# Nanobody designs against a stress-response A/B barrel domain-containing protein

Target, from Alphaproteobacteria: MINHIVLFKFKESLSLQDIDHLFTQIRKLSEFFPGIQNFSWGPNNSSYGLNRGFEYALFLQFDSEETRKQYGAHPLNEEISEKIVRPALENGLESSLVVDFETV

Starting nanobody, numbered sequentially along the chain like the target: QVQLVESGGGLVQAGGSLRLSCAASGSISDYLFLGWYRQAPGKQRELVAAIARDSGRKYADSVKGRFTLSRDNAKNTVYLQMNSLKPEDTAVYYCNVDDKFDYWGQGTQVTVSS

Predicted complex (target, then binder):
């Protein structure tokens, strides 16, 4: 299992409805991959004071490296990233953080 | 803006067939996702069949082999052919088109009697 975590800093101008729709599209895409499991997302509610401005997170799991490669290379993943996710980010590269790790 | 109107629902005996139609008021050729969802009383809305652009069709396991999703872009219409219907297929069926905005129809009732 490969755990996939993405943290986001969205523009202040985004509504809660816009944010919900963004994650709904990612969820819909993930449902086309039988090797993706446990998709979830939500606002960052950590009380440690260490969020670094990342106010939202998503989580999912790939059952294999092959599934991760297929997901990452999918044309619709690229289109959602370009049309929906990137315009929503506050400050380009600094506004998303990706962590992938295998469960040990 | 796109408006969606479902039709073709009704009462049918188990083993029968129905064809649902979803007429869109605008073009559906540029969608990211389109398809059908259903909701039975007391249950959450669930996916029945969908197409993602640049991908194949996905069907719920419970309908695979019995239901067929199709579309006619010239008529801006999405179809769901439902064969070998079972009482557990009883639900309100909703059409969904998702591009920049998430559009839903008002639903059409399908009732399968045993």

All structures and binding effects here are computed rather than measured, and they may be mistaken.

## Design 1

Q: Tell me plainly: are F33Y and D102E predicted to help or harm binding?

A: They harm it greatly, so the starting nanobody remains the baseline, the best design so far. Binder Phe33 in CDR1 lies against target Gln25, Lys28, Leu29, Phe32, Leu76 and Ile80, while Asp102 in CDR3 forms a salt bridge with target Lys28. The variant cannot be placed reliably. A hydroxyl may suit that largely hydrophobic patch poorly, but neither substitution is tested alone.

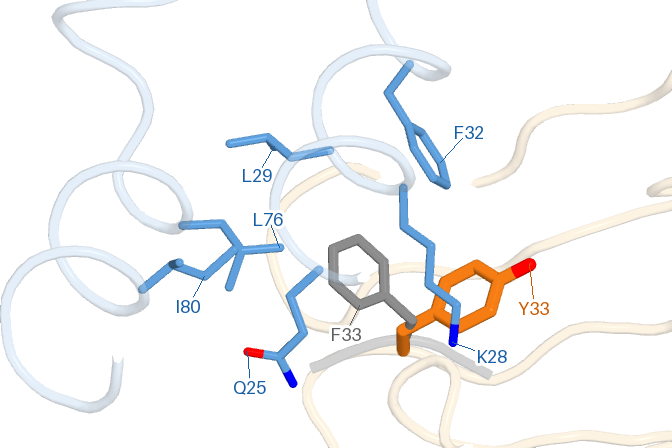
F33Y laid onto the earlier pose near target Leu29, Phe32 and Ile80, with the old side chain gray, the new one orange and target residues blue. Only one of the repeated predictions is pictured each time, with dashes for its possible hydrogen bonds; a bond that most other predictions lack is treated as absent in the text.

## Design 2

Q: How do A50W and S55T affect predicted recognition of the target?

A: Recognition improves, and both CDR2 substitutions enter the baseline. Ala50 only grazes target Phe32, whereas Trp50 covers Lys28, Glu31 and Phe32 and hydrogen-bonds to the Lys28 backbone. Ser55 hardly reaches target Phe32 and His74; Thr55 meets both and hydrogen-bonds to His74. Binder Leu47 in the framework gains contact with target Lys28, while binder Asp102 loses its salt bridge. The larger side chains probably fill empty space.

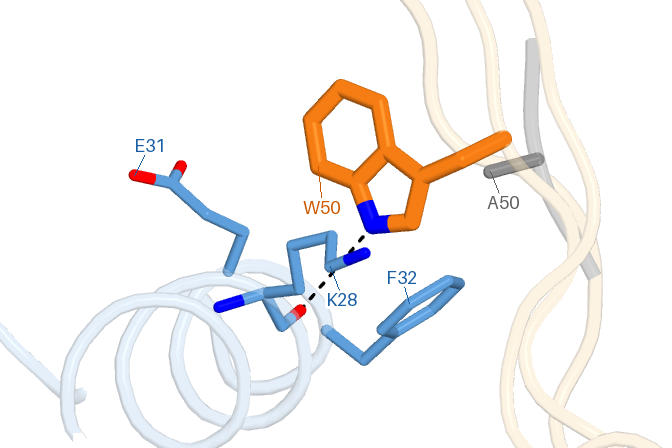
A50W beside target Lys28, Glu31 and Phe32.

## Design 3

Q: Should I expect L32Y to boost binding?

A: No, expect a steep decline; the baseline stands. Binder Leu32 in CDR1 rests against target Glu79, but with tyrosine there the complex has no dependable arrangement. The ring may be hard to accommodate among its present neighbours, though the contacts do not establish a cause.

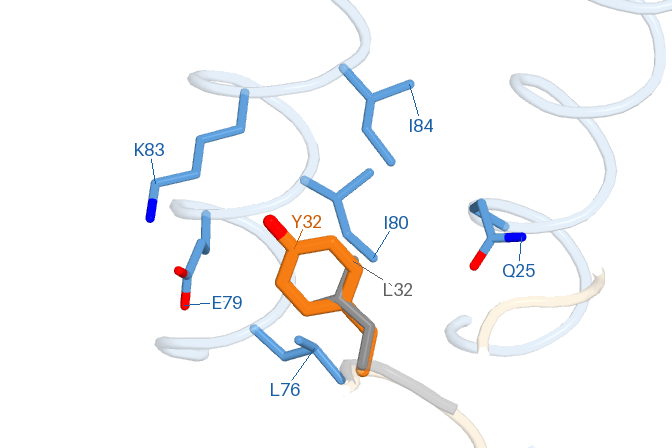
L32Y near target Leu76, Glu79, Ile80 and Lys83.

## Design 4

Q: Would skipping K100I mean missing a better predicted binder?

A: Yes, it is predicted to bind better and joins the baseline. Binder Lys100 in CDR3 touches target Ile84, and Ile100 adds contact with Lys83. Isoleucine plausibly suits both the hydrophobic Ile84 and the carbon stem of Lys83, while removing a positive charge near that lysine.

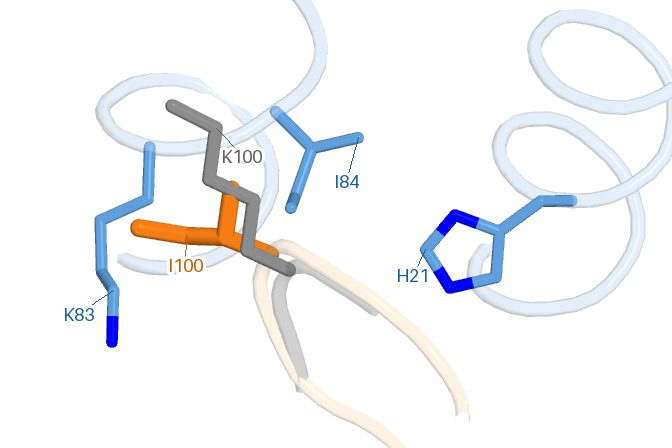
K100I beside target Lys83 and Ile84.

## Design 5

Q: Estimate whether W50A improves, impairs or maintains binding.

A: It likely impairs binding severely, so Trp50 stays. Alanine gives up the hydrogen bond to the target Lys28 backbone and the contacts with Lys28 and Glu31, and scarcely reaches Phe32. Binder Leu47 also leaves Lys28. This reversal isolates Trp50, whose broad ring and hydrogen-bonding NH appear to anchor CDR2.

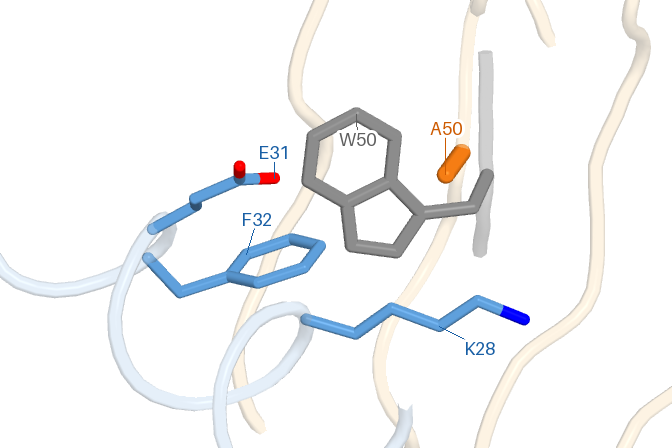
W50A beside target Lys28, Glu31 and Phe32.

## Design 6

Q: Do F33Q and K58A help or harm predicted binding?

A: They do serious harm and are discarded. Binder Phe33 covers target Gln25, Lys28, Leu29 and Ile80. Lys58 in CDR2 lies along target Glu31 and Phe32, hydrogen-bonding to the Glu31 backbone. With a polar amide replacing the ring and Lys58 cut short, no credible binding position emerges. Either loss could be responsible.

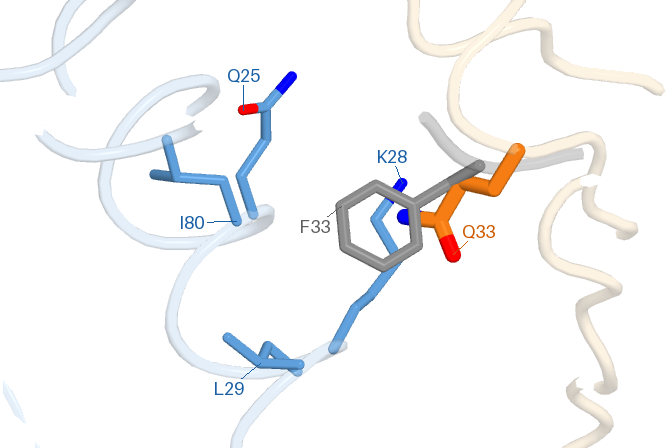
F33Q overlaid on the earlier pose, with target Gln25, Lys28, Leu29 and Ile80.

## Design 7

Q: Can you explain the effect of N96Y and I100Q on modelled recognition?

A: Recognition suffers badly, and the baseline holds. At binder position 96 in CDR3, tyrosine only brushes target Lys28, as asparagine does. Gln100 keeps target Ile84 but loses Lys83, and binder Asp98 fits less closely against target Gln25. Losing hydrophobic surface at 100 may matter, although Tyr96 could share the blame.

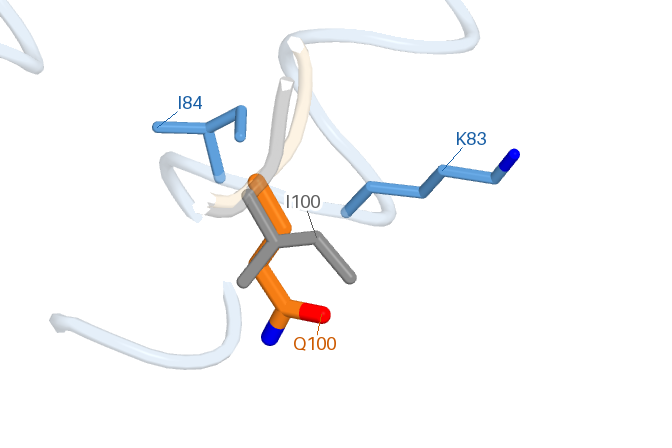
I100Q beside target Lys83 and Ile84.

## Design 8

Q: Is D102V expected to boost binding?

A: No, expect essentially no change, so Asp102 remains. Aspartate and valine both rest against target His21. This CDR3 position has lacked its salt bridge to target Lys28 since design 2, which may explain why its charge is dispensable.

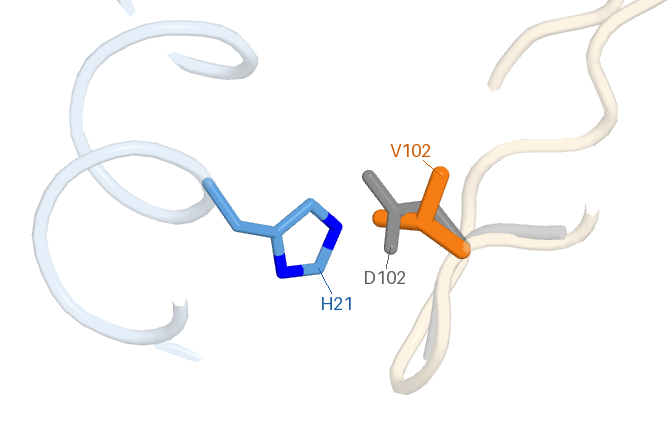
D102V beside target His21.

## Design 9

Q: If I pass over G56F and F101Y, do I miss a better binder?

A: No, predicted binding declines, and neither is kept. Binder Gly56 in CDR2 hardly meets target Phe32, while Phe56 reaches Phe32, His74 and Pro75. Position 101 in CDR3 only skims target His21 with either ring. Meanwhile, binder Trp50 loses its hydrogen bond, Leu47 leaves target Lys28, and Phe33 leaves target Leu29. Added bulk may shift the nanobody off its established contacts.

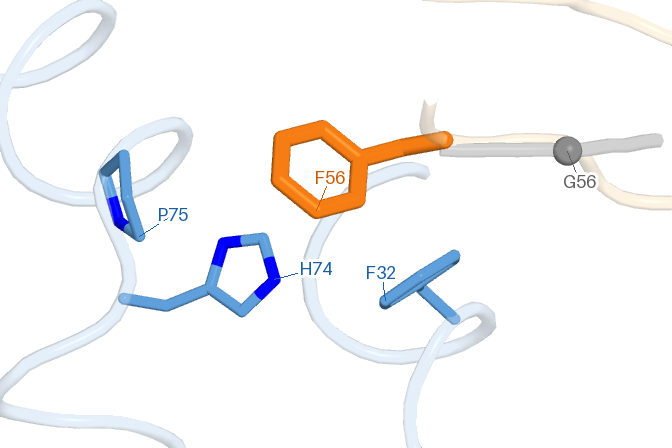
G56F beside target Phe32, His74 and Pro75.

## Design 10

Q: Would you estimate that G56L and D98Q improve, impair or maintain binding?

A: They likely impair it greatly, leaving the baseline unchanged. Binder Asp98 in CDR3 hydrogen-bonds to target His21 and Gln25 and forms a salt bridge with Lys28. Neutral glutamine cannot form that bridge, and leucine adds bulk where Gly56 just grazes target Phe32. The variant's placement is too uncertain to separate these effects.

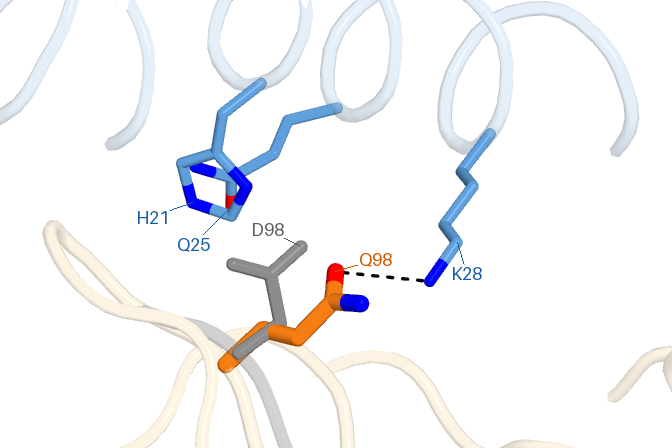
D98Q near target His21, Gln25 and Lys28.

## Design 11

Q: In plain terms, does T55W help or harm predicted binding?

A: Neither, really, and Thr55 stays. Threonine touches target Phe32 and His74; tryptophan keeps His74 but trades Phe32 for Pro75 and Leu76. This CDR2 position seems to have room for a large ring, with the gains perhaps offsetting the loss.

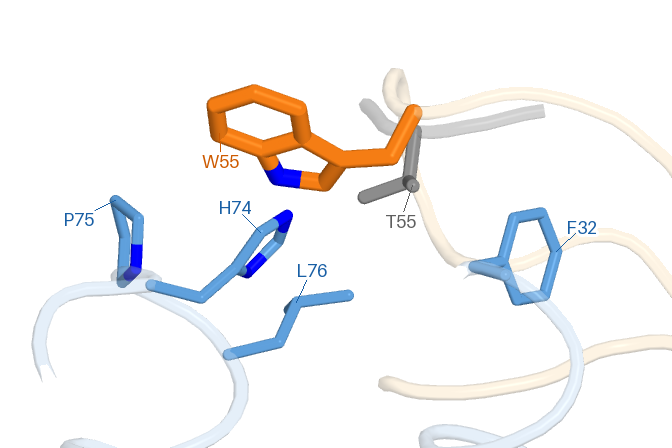
T55W among target Phe32, His74, Pro75 and Leu76.

## Design 12

Q: I wonder how L32I and G56I affect predicted recognition.

A: It suffers greatly, so both are dropped. Ile32 extends leucine's contact with target Glu79 to Ile80, Lys83 and Ile84, and Ile56 meets target Phe32, His74 and Leu76, well beyond glycine's reach. Yet binder Trp50, Leu47 and Phe33 lose the same interactions as in design 9. That repetition points toward bulk at 56, without proving it.

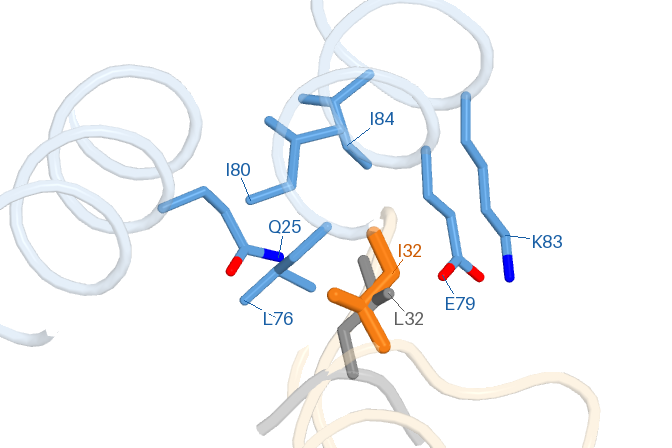
L32I near target Glu79, Ile80, Lys83 and Ile84.

## Design 13

Q: Should I expect a boost from D99G and I100L?

A: No, expect a decline; the baseline is retained. Binder Asp99 in CDR3 pairs with target Lys83 but also sits near the like-charged Glu79. Glycine removes both interactions and keeps the backbone hydrogen bond to target Gln25. Leu100 only brushes target Lys83 and Ile84, where isoleucine fits closely. Its different branching may be the cost, though the substitutions are not separated.

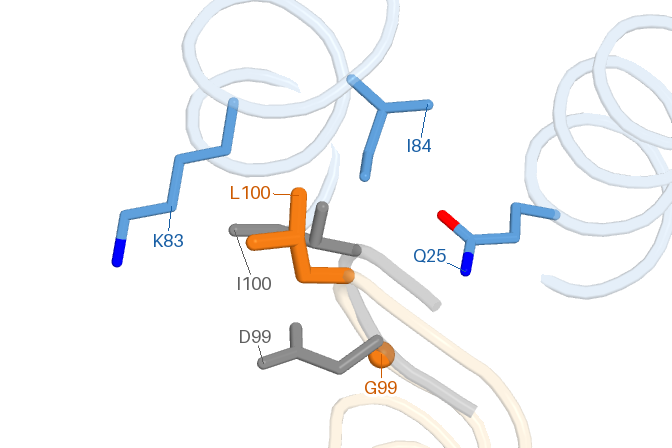
D99G and I100L near target Gln25, Lys83 and Ile84.

## Design 14

Q: Would leaving out D98T and D102T sacrifice a better binder?

A: No, modelled binding weakens, and both are left out. Thr98 still touches target Gln25 but lacks aspartate's hydrogen bonds to His21 and Gln25 and its salt bridge with Lys28. Thr102 gains a hydrogen bond to target His21, while binder Asp99 loses its backbone bond to target Gln25. Since position 102 tolerates valine, losing Asp98 is the likelier cause.

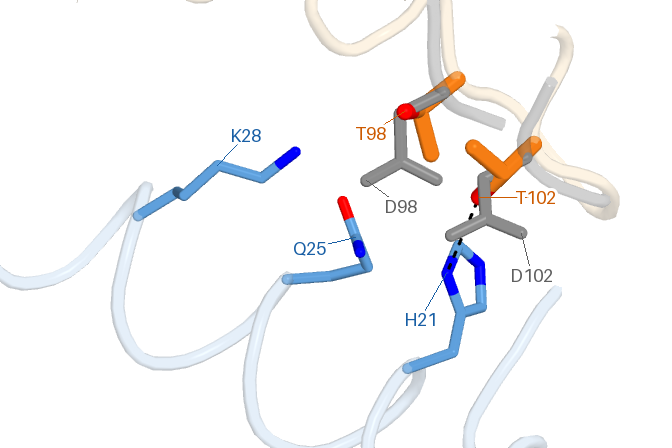
D98T and D102T near target His21, Gln25 and Lys28.

## Design 15

Q: Estimate whether L32Y and D99G together improve, impair or maintain binding.

A: They likely improve it, and both enter the baseline. Where Leu32 touches only target Glu79, Tyr32 spreads across Leu76, Glu79, Ile80 and Ile84. Gly99 keeps the backbone hydrogen bond to target Gln25 while shedding both the Lys83 salt bridge and the repulsion from Glu79. Binder Phe33 also regains target Leu76.

Each substitution appears in an earlier losing design, so context matters. Glycine may clear room for the tyrosine, but design 3 also has Lys100 in place of Ile100, so that explanation is not isolated.

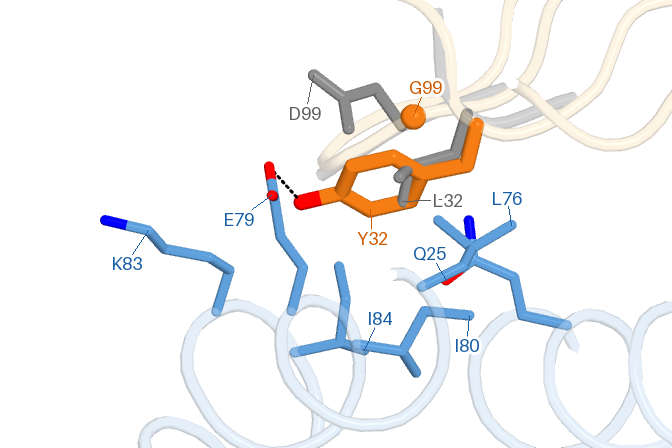
L32Y and D99G near target Gln25, Leu76, Glu79, Ile80 and Ile84.

## Design 16

Q: Tell me directly: do Y32S and F33I help or harm predicted binding?

A: They harm it severely, and the baseline stands. Binder Tyr32 and Phe33 jointly cover target Leu76 and Ile80, with Phe33 also reaching Leu29. Serine and isoleucine leave the nanobody without a trustworthy position, probably because they cannot replace the surface of these CDR1 rings.

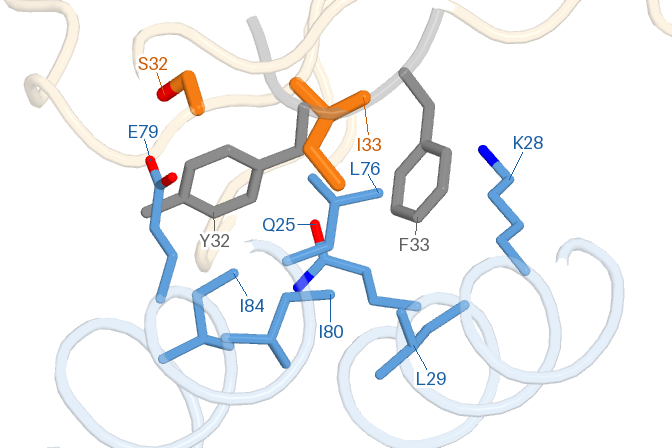
Y32S and F33I near target Leu29, Leu76, Ile80 and Ile84.

## Design 17

Q: What do W50S and A52L do to predicted recognition?

A: Recognition falls sharply, so neither is adopted. Ser50 loses tryptophan's hydrogen bond and its cover of target Lys28 and Glu31, just grazing Phe32. Leu52 in CDR2 extends alanine's contact with target Phe32 to Leu29 and Leu76, but binder Tyr32 leaves target Ile84 and Phe33 leaves target Ile80. Given design 5, losing Trp50 could be explanation enough.

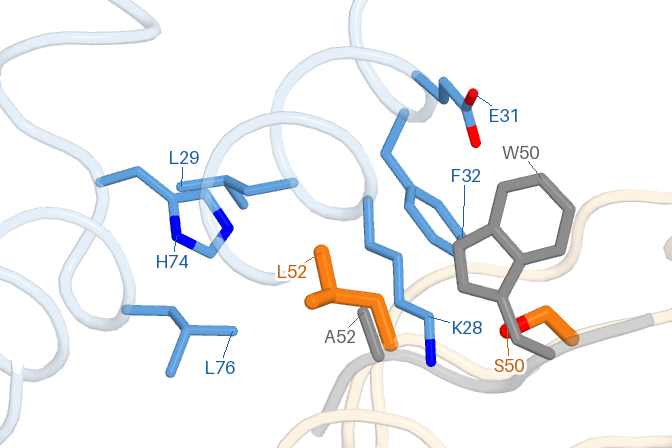
W50S and A52L near target Lys28, Leu29, Glu31, Phe32 and Leu76.

## Design 18

Q: Can I expect Y32F and D98V to boost binding?

A: No, expect a large decline; Tyr32 and Asp98 stay. Phenylalanine at binder position 32 keeps tyrosine's contacts and adds target Lys83. Val98 touches target Gln25 but cannot make aspartate's hydrogen bonds or salt bridge, and binder Gly99 loses its backbone bond to Gln25. The broken polar network is the likelier cause, although the missing hydroxyl is not tested alone.

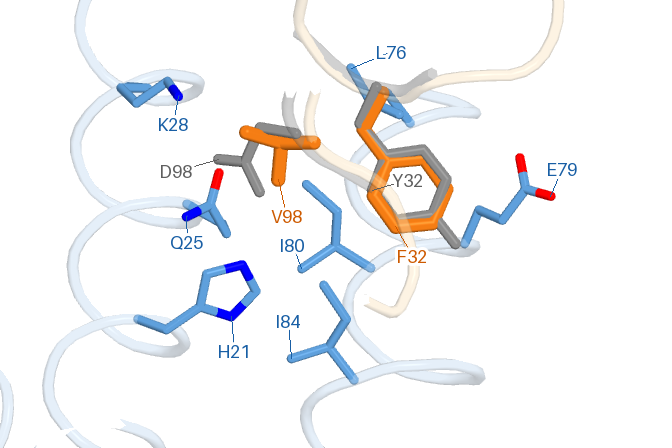
Y32F and D98V near target His21, Gln25, Lys28, Leu76 and Ile80.

## Design 19

Q: Would setting aside F33Q and R57L mean missing a better binder?

A: No, predicted binding is much weaker, and the baseline holds. Binder Arg57 in CDR2 only skims target Phe32, whereas Phe33 sits centrally against target Gln25, Lys28, Leu29, Leu76 and Ile80. As in design 6, the Gln33 variant finds no convincing placement, which casts suspicion on the lost ring without clearing Leu57.

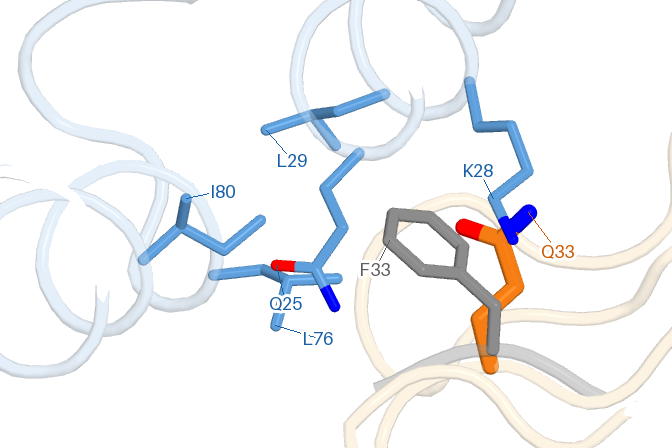
F33Q superimposed on the earlier pose, with target Gln25, Lys28, Leu29, Leu76 and Ile80.

## What the predictions favor

Design 15 is the best overall, carrying L32Y, A50W, S55T, D99G and K100I. Its interface is modelled with confidence, and it is predicted to bind far better than the starting nanobody.

Final sequence: QVQLVESGGGLVQAGGSLRLSCAASGSISDYYFLGWYRQAPGKQRELVAWIARDTGRKYADSVKGRFTLSRDNAKNTVYLQMNSLKPEDTAVYYCNVDGIFDYWGQGTQVTVSS

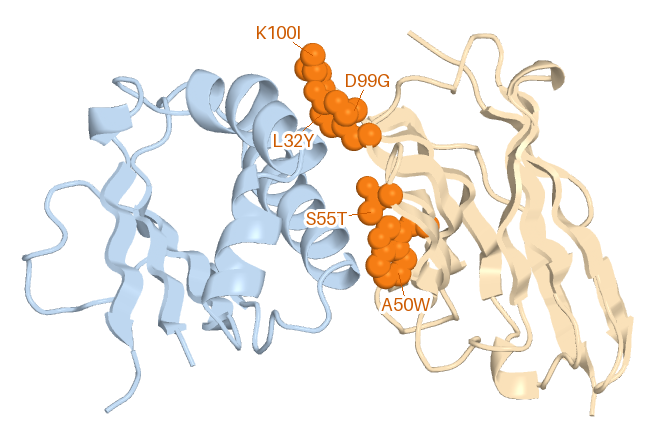
The final complex, with the target pale blue, the binder pale orange and side chains that differ from the start shown as orange spheres.

The predictions favor aromatic and hydrophobic cover of this mostly helical site. Binder Trp50, supported by a direct reversal, spans target Lys28, Glu31 and Phe32. Binder Phe33 and Tyr32 cover the patch around target Leu29, Leu76 and Ile80, with tyrosine favored in the company of Gly99 and Ile100. Isoleucine at 100 suits target Lys83 and Ile84.

Among polar contacts, they favor a short acid at binder position 98, facing target His21, Gln25 and Lys28. Binder Arg53 also pairs with target Glu79, and binder Lys58 bonds to the target Glu31 backbone, though neither is tested alone. Positions 55 and 102 tolerate some change.

They argue against shrinking Trp50 and, on the evidence of paired substitutions, against replacing Phe33, neutralising Asp98 or adding bulk at Gly56. Extra contact appears worthwhile only when these central interactions survive.